Scientist: The target is a helix-turn-helix transcriptional regulator from Pseudomonas: MPTIAVRLKIERKRLELTQAEMAERCGISREIWCRYEQGKGLPGSEVLQAFLKAGGNVHFVLSGESPAEETLLIERFRACPKVLQDAILRALKTEH

The starting nanobody, numbered sequentially along its chain, is: QVQLQESGGGLVQAGGSLRLSCAASGSTDGIVRMGWYRQAPGKEREQVAGIKFDGTTYYADSVKGRFTISRDNDTVYLQMNSLKPEDTAVYYCAAVDIDYGGDYSKYEYWGQGTQVTVSS

The predicted pose of the binder on its target:
């Protein structure tokens, strides 16, 4: 099971930021950020707020839930014509 | 360190197909995107296609609809269909690593290149 440390790295990679760049955006040193990614400390709320402002998904980091697929699904659903939306909803109710 | 090994180049007639492969080996954990560039004699190197860690793809306008990039773990493929003589070039695999070295810096790796020749 991925840890907070692992999920922080996953999000930094998704944002394509080096450790130095991410640390700068969070107002900390690269060495401190590196320790967070090694599981040798946990970011406090101020770091997590800055991480969120930098585009990091705090919900994913803290919970391990990956809303990326769900978010994409919701965005694509909302872009569909009403008739297709209704068909999708009917398909999701096929369990008996 | 990361090493990139290209394969699949060669000589093909116009309208034909080739599939290029690029295998990344070594310390690949920090790679966030890979792609293909090409350079014809006397021309500047241009990006042909790219693929990010999240699966997002890019294609040059000149190859859209004919080329398809895909990734399976640390290997990236370029399927080239409906090849034209103007596609003749050396094709290079490239990868971007954001955790390079002891200071976790950004670095761009390049393969040695593979020749693609499309005869008319």
């Amino acid at each position: 099971m991925p840890t907070i440390a692992v999920r922080l790295k996953i999000e930094r990679k998704r944002l394509e930021l080096t450790q130095a760049e991410m640390a700068e955006r969070c107002g900390i040193s690269r060495e401190i950020w590196c320790r967070y990614e090694q599981g040798k400390g946990l970011p406090g709320s101020e770091v997590l707020q800055a991480f969120l402002k930098a585009g990091g998904n705090v919900h994913f980091v803290l919970s391990g839930e990956s809303p990326a697929e769900e978010t994409l699904l919701i965005e694509r659903f909302r872009a569909c014509p009403k008739v297709l939306q209704d068909a999708i909803l009917r398909a999701l109710k096929t369990e008996h | 360190q990361v090493q990139l090994q290209e394969s699949g180049g060669g000589l093909v007639q116009a309208g034909g197909s080739l599939r290029l492969s690029c295998a990344a080996s070594g310390s690949t954990d920090g790679i966030v995107r890979m792609g293909w560039y090409r350079q014809a004699p006397g021309k500047e190197r241009e990006q042909v296609a790219g693929i990010k860690f999240d699966g997002t793809t890019y294609y040059a306008d000149s190859v859209k609809g004919r080329f398809t990039i895909s990734r399976d773990n640390d290997t990236v493929y370029l399927q080239m269909n409906s090849l034209k003589p103007e596609d003749t070039a050396v094709y290079y695999c490239a990868a971007v690593d954001i955790d390079y070295g002891g200071d976790y810096s950004k670095y761009e790796y390049w393969g040695q290149g593979t020749q693609v020749t499309v005869s008319s």

Colleague: All structures and changes in binding here are computational predictions, not measurements.

Scientist: The first trial changes the binder's isoleucine 98 to alanine and aspartate 103 to tyrosine, both in CDR3. Ile98 rests against target Lys13 and Glu16, while Asp103 only grazes target Arg30. What happens?

Colleague: Predicted affinity is about the same, so the starting design remains the incumbent. Ala98 makes only faint contacts, while Tyr103 packs against target Gln19 and forms backbone hydrogen bonds with it and Ala20. Elsewhere, binder Tyr104 trades target Gln19 and Cys34 for Ala20, and binder Phe53 and Lys106 gain contacts. Gains and losses may cancel.

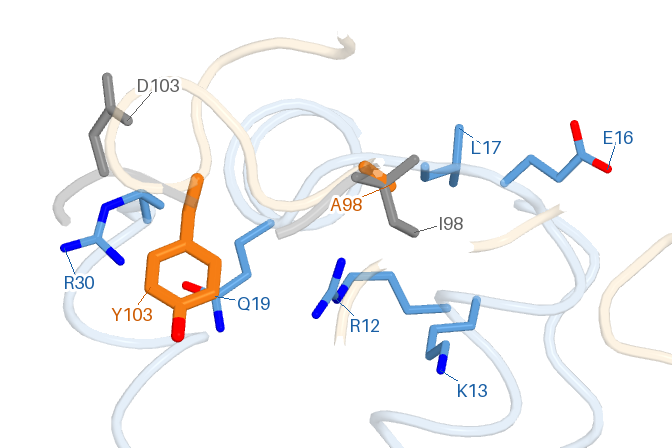
Isoleucine 98 to alanine and aspartate 103 to tyrosine near target Lys13, Glu16, Gln19 and Arg30, with old side chains gray, new ones orange and target residues blue. Here and below, any dashes link polar atoms that lie close in one sampled model; a bond that most other predictions lack is treated as absent in the text.

Scientist: What about isoleucine 98 to phenylalanine, at that same contact with target Lys13 and Glu16?

Colleague: Predicted affinity is far lower. No reliable binding arrangement emerges. Perhaps the site has too little room for a rigid aromatic ring.

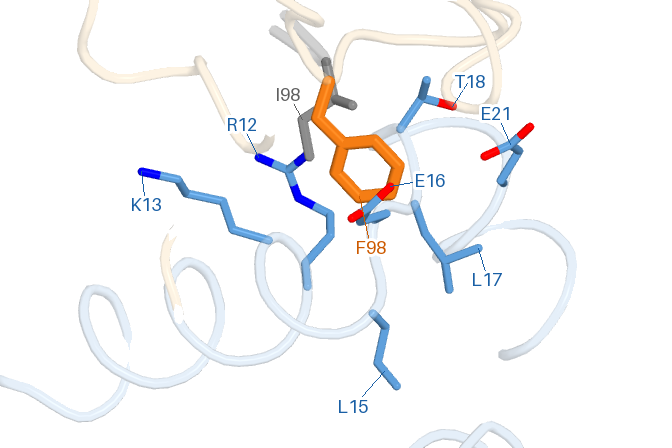
Isoleucine 98 to phenylalanine, overlaid on the incumbent's pose near target Arg12, Lys13, Glu16 and Leu17.

Scientist: Next come aspartate 103 to threonine and serine 105 to valine. The originals just brush target Arg30 and Thr18, respectively.

Colleague: The pair gives much lower predicted affinity, with no dependable pose. Such light contacts don't explain that. Two beta-branched residues might distort CDR3, but their effects can't be separated.

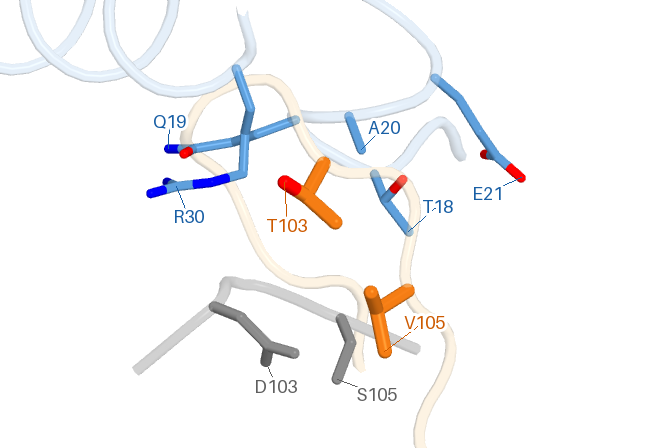
Aspartate 103 to threonine and serine 105 to valine, overlaid on the incumbent's pose near target Thr18, Gln19 and Arg30.

Scientist: And aspartate 103 to tyrosine alone, replacing that faint touch on target Arg30?

Colleague: Predicted affinity is essentially unchanged. Tyr103 and its neighbors rearrange their contacts as in the first trial, again without net benefit. The comparison also suggests that alanine at 98 costs little, at least alongside Tyr103.

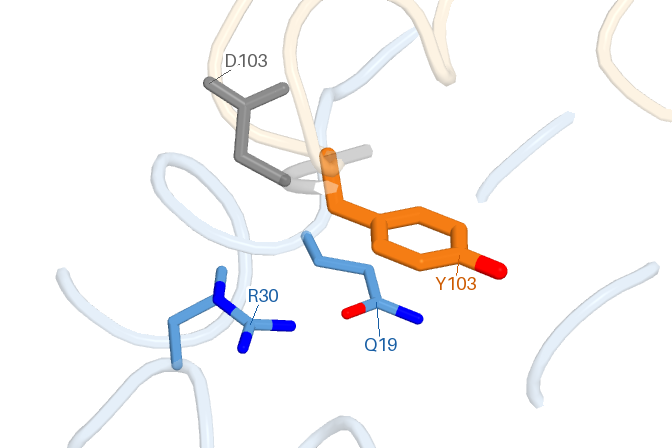
Aspartate 103 to tyrosine, with target Gln19 and Arg30.

Scientist: Binder Tyr104 lies against Gln19 and Cys34, both in target helices. How does tyrosine 104 to serine fare?

Colleague: It has lower predicted affinity, and its placement becomes uncertain. Serine keeps a hydroxyl but probably cannot cover the surface the ring does.

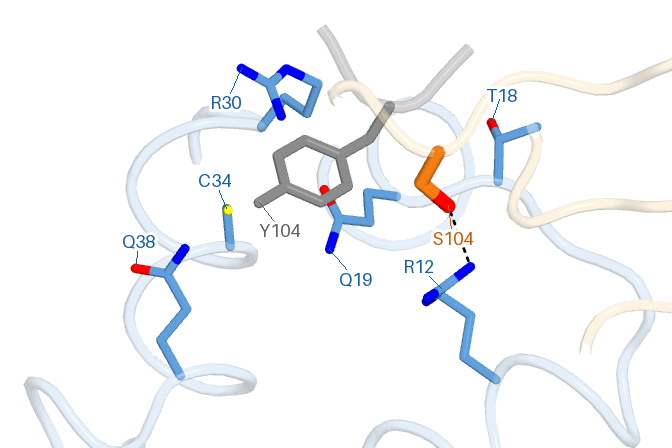
Tyrosine 104 to serine, near target Gln19, Arg30 and Cys34.

Scientist: Now arginine 33 to serine in CDR1, with phenylalanine 53 to tyrosine in CDR2. Arg33 packs and forms a salt bridge with target Glu16, and Phe53 leans on target Lys13.

Colleague: Predicted affinity is much lower, and the model finds no convincing pose. Losing the charge pair is a plausible cause, though the added hydroxyl at 53 could also contribute.

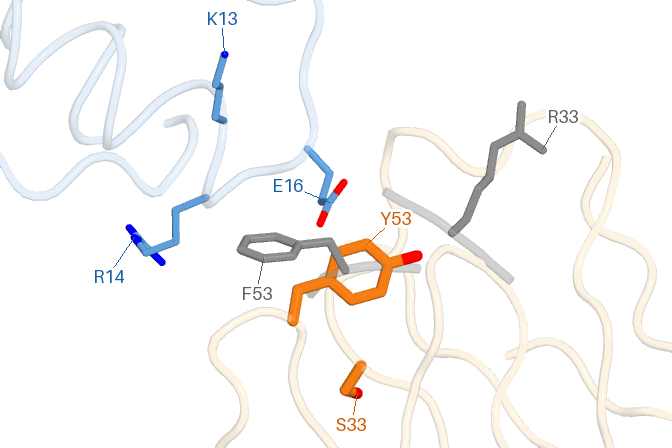
Arginine 33 to serine and phenylalanine 53 to tyrosine, with target Lys13, Arg14 and Glu16.

Scientist: What about isoleucine 31 to glutamate with isoleucine 98 to aspartate? Ile31, in CDR1, skims target Lys13, and Ile98 packs against Lys13 and Glu16.

Colleague: Far lower predicted affinity follows, without a trustworthy pose. Acids might seem suited to a lysine, but Asp98 would also put negative charge near target Glu16 and remove nonpolar packing. Either edit could be responsible.

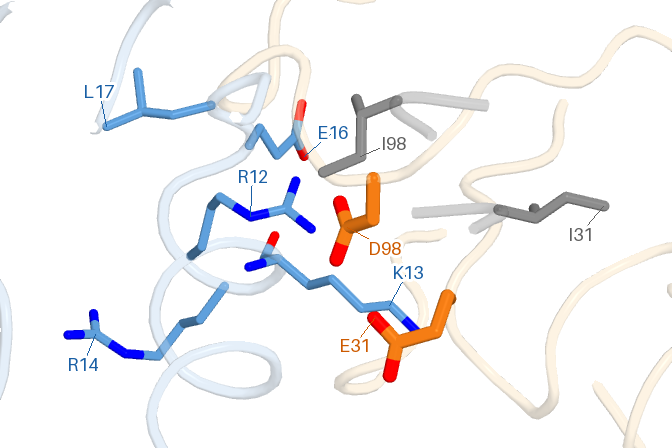
Isoleucine 31 to glutamate and isoleucine 98 to aspartate, overlaid on the incumbent's pose near target Arg12, Lys13 and Glu16.

Scientist: Binder Lys52, in CDR2, hardly reaches target Glu16. What does lysine 52 to arginine do?

Colleague: Predicted affinity is higher, and this becomes the incumbent. Arg52 packs against Glu16 and forms a salt bridge with it. The charge is the same, so arginine's longer reach and broader hydrogen-bonding group probably make the difference.

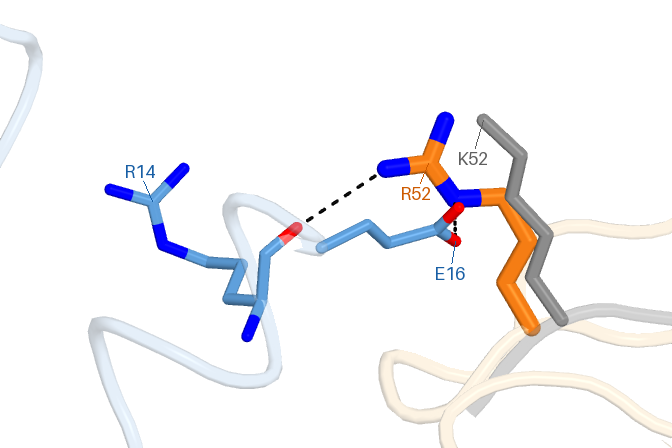
Lysine 52 to arginine, with target Arg14 and Glu16.

Scientist: Then arginine 33 to aspartate, at the binder's other salt bridge to target Glu16?

Colleague: That leaves predicted affinity far lower, with no credible pose. An attraction likely becomes a repulsion, and Arg52 does not make up for it.

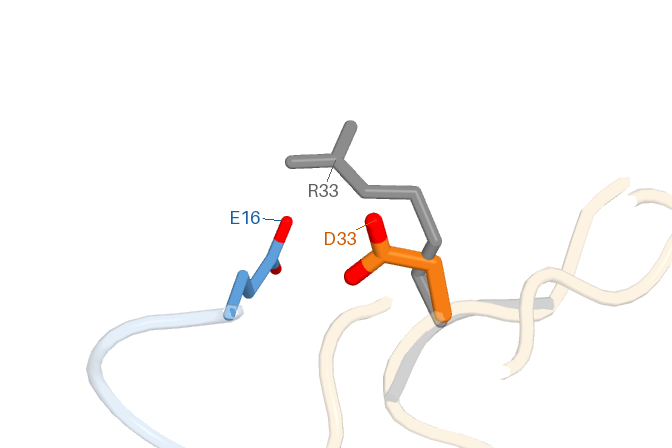
Arginine 33 to aspartate, overlaid on the incumbent's pose beside target Glu16.

Scientist: Next are aspartate 54 to valine and tyrosine 58 to asparagine, in CDR2. Asp54 grazes target Arg14, and Tyr58 has no consistent contact.

Colleague: Together they give higher predicted affinity, and both are carried forward. Val54 packs against Arg14, while Asn58 makes no lasting contact. Valine may suit the hydrocarbon stretch of that arginine, though neither edit is tested alone.

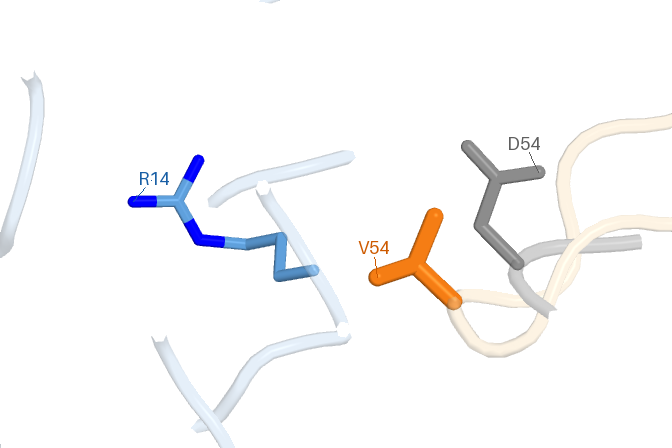
Aspartate 54 to valine, beside target Arg14.

Scientist: In this incumbent, Tyr104 packs against target Gln19, Arg30 and Cys34. What about tyrosine 104 to asparagine?

Colleague: Predicted affinity is lower. Asn104 keeps Gln19 and hydrogen bonds to Arg30, but loses Cys34. A polar link seems a poor exchange for the ring's broad packing.

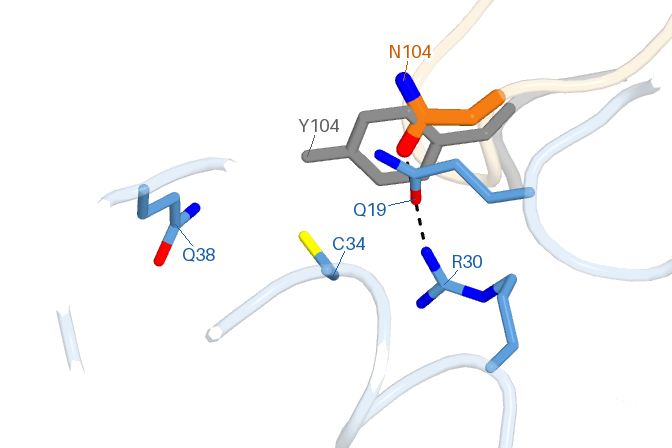
Tyrosine 104 to asparagine, with target Gln19, Arg30, Cys34 and Gln38.

Scientist: Now threonine 56 to serine in CDR2 and lysine 106 to arginine in CDR3. Thr56 lightly touches target Leu72 and Arg76, and Lys106 rests on target Thr18.

Colleague: The result is higher predicted affinity, so both edits join the incumbent. Ser56 has no persistent contact. Arg106 keeps Thr18, hydrogen bonds to the backbone of target Glu16 and forms a salt bridge with target Glu21. Those links are a plausible explanation, but serine's share is unknown.

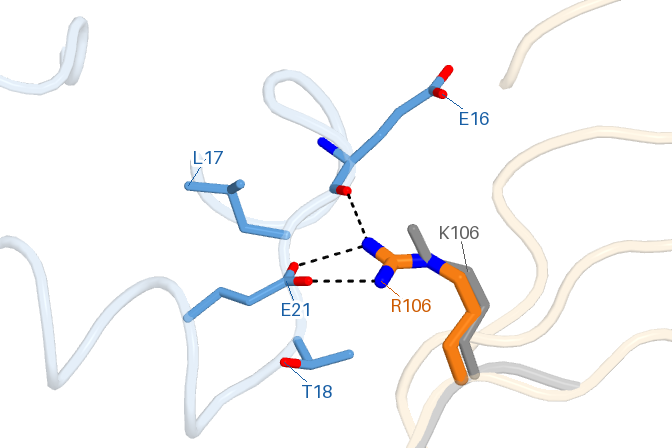
Lysine 106 to arginine, with target Glu16, Leu17, Thr18 and Glu21.

Scientist: What of arginine 33 to asparagine with tyrosine 104 to glutamate? Arg33 pairs with target Glu16, and Tyr104 covers target Gln19, Arg30 and Cys34.

Colleague: Predicted affinity ends up much lower. Asn33 offers Glu16 only a hydrogen bond. Glu104 keeps Gln19 and forms a salt bridge with Arg30, but loses Cys34. The new charge pair apparently cannot repay the combined losses.

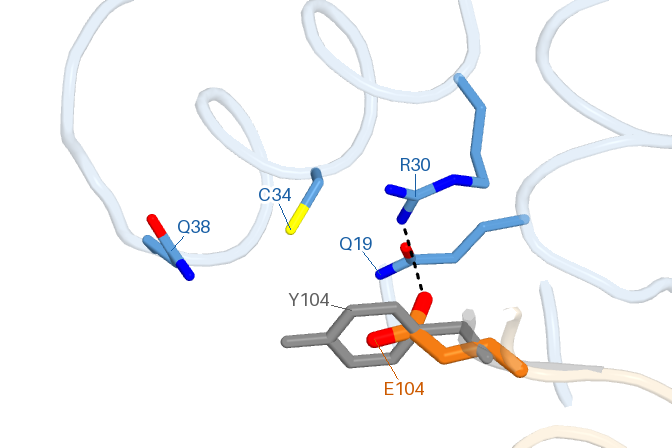
Tyrosine 104 to glutamate, with target Gln19, Arg30, Cys34 and Gln38.

Scientist: And aspartate 29 to leucine with tyrosine 104 to arginine? Asp29, in CDR1, has a salt bridge with target Lys9 and a backbone hydrogen bond with target Lys13. Tyr104 has the same three partners.

Colleague: This pair's predicted affinity is far lower, and no clear pose is found. Leucine cannot pair with Lys9, and Arg104 may repel target Arg30. Either or both could matter.

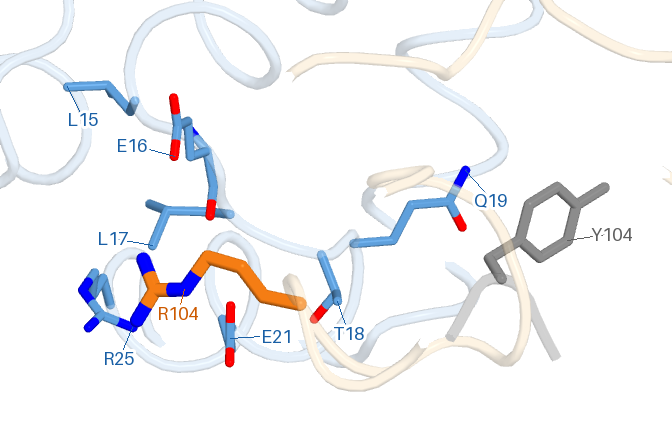
Tyrosine 104 to arginine, overlaid on the incumbent's pose near target Glu16, Thr18, Gln19 and Glu21.

Scientist: How about arginine 33 to histidine with tyrosine 104 to asparagine, again changing the contacts with target Glu16 and with target Gln19, Arg30 and Cys34?

Colleague: Here predicted affinity is much lower. His33 makes no stable contact, and Asn104 touches Gln19 and Arg30 as before. Asparagine alone costs less on the previous incumbent, which suggests that histidine, shorter than arginine and mostly neutral, adds to the loss.

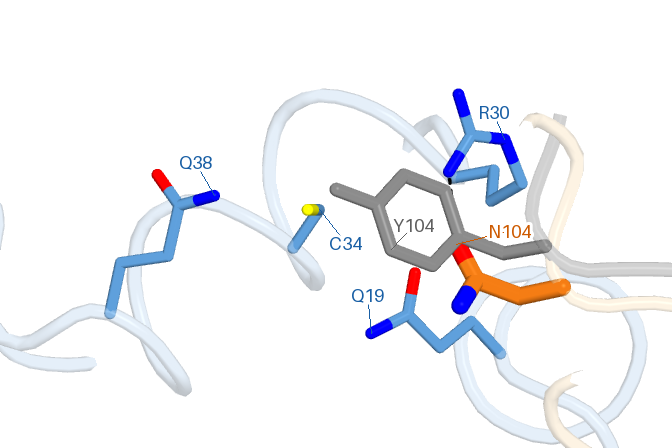
Tyrosine 104 to asparagine, beside target Gln19, Arg30, Cys34 and Gln38.

Scientist: What does tyrosine 104 to aspartate do by itself, facing target Gln19, Arg30 and Cys34?

Colleague: It makes predicted affinity far lower. Asp104 packs and forms a salt bridge with Arg30 but loses the other two. As with serine and asparagine, reduced coverage is the likely problem, and stripping water from a charge may cost more still.

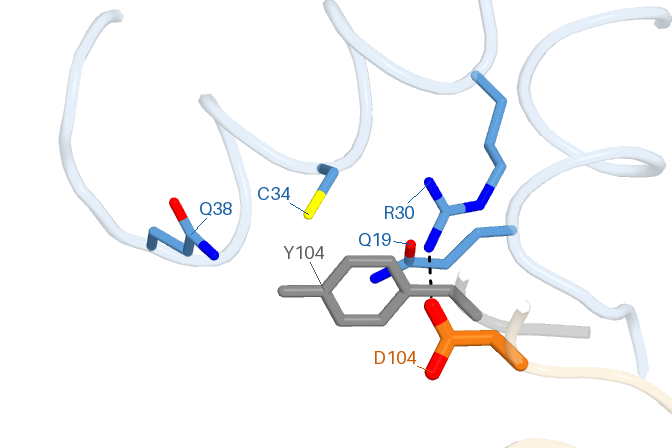
Tyrosine 104 to aspartate, with target Gln19, Arg30, Cys34 and Gln38.

Scientist: Then isoleucine 31 to phenylalanine with valine 32 to histidine? Ile31 brushes target Lys13, and Val32 sits against target Lys13 and Glu16.

Colleague: Predicted affinity is much lower, with no well-defined pose. Two rings may crowd this part of CDR1, though neither can be singled out.

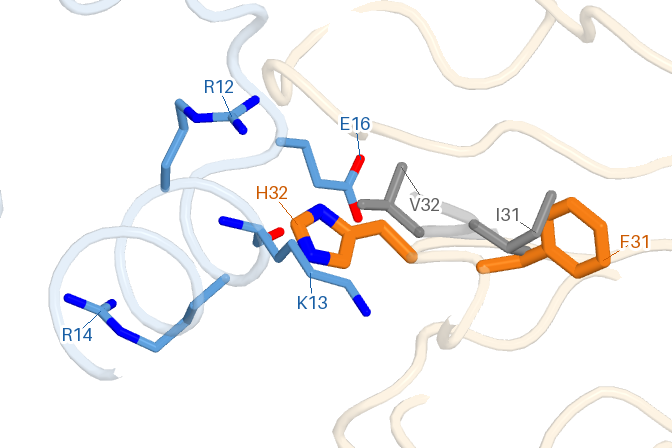
Isoleucine 31 to phenylalanine and valine 32 to histidine, overlaid on the incumbent's pose near target Lys13, Arg14 and Glu16.

Scientist: Which design is best overall?

Colleague: The one carrying lysine 52 to arginine, aspartate 54 to valine, threonine 56 to serine, tyrosine 58 to asparagine and lysine 106 to arginine. Its predicted affinity is far higher than the starting design's, with moderate confidence in the modelled interface.

Its sequence is: QVQLQESGGGLVQAGGSLRLSCAASGSTDGIVRMGWYRQAPGKEREQVAGIRFVGSTNYADSVKGRFTISRDNDTVYLQMNSLKPEDTAVYYCAAVDIDYGGDYSRYEYWGQGTQVTVSS

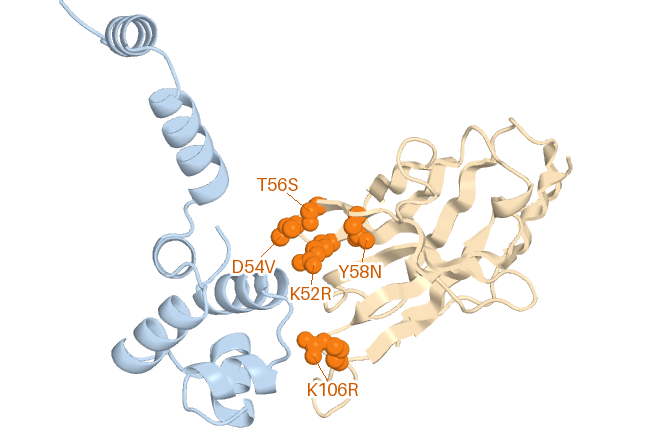
The final complex, with the target pale blue, the binder pale orange and side chains that differ from the start as orange spheres.

Scientist: So what does this target want from a binder?

Colleague: The predictions favor arginines at binder positions 33 and 52 around Glu16 in the target's loop, and another at 106 reaching that loop and Glu21. Binder Asp29 and Asp99 complement target Lys9, with Asp99 also pairing with target Arg12, although neither is tested alone.

Nonpolar packing supports those charges: binder Val32, Phe53 and Ile98 around target Lys13, Val54 against target Arg14, and Tyr104 across target Gln19, Arg30 and Cys34. The predictions argue against replacing Arg33, putting a bulky ring at 98, or trading Tyr104 for a small polar or charged residue, even one that gains a salt bridge.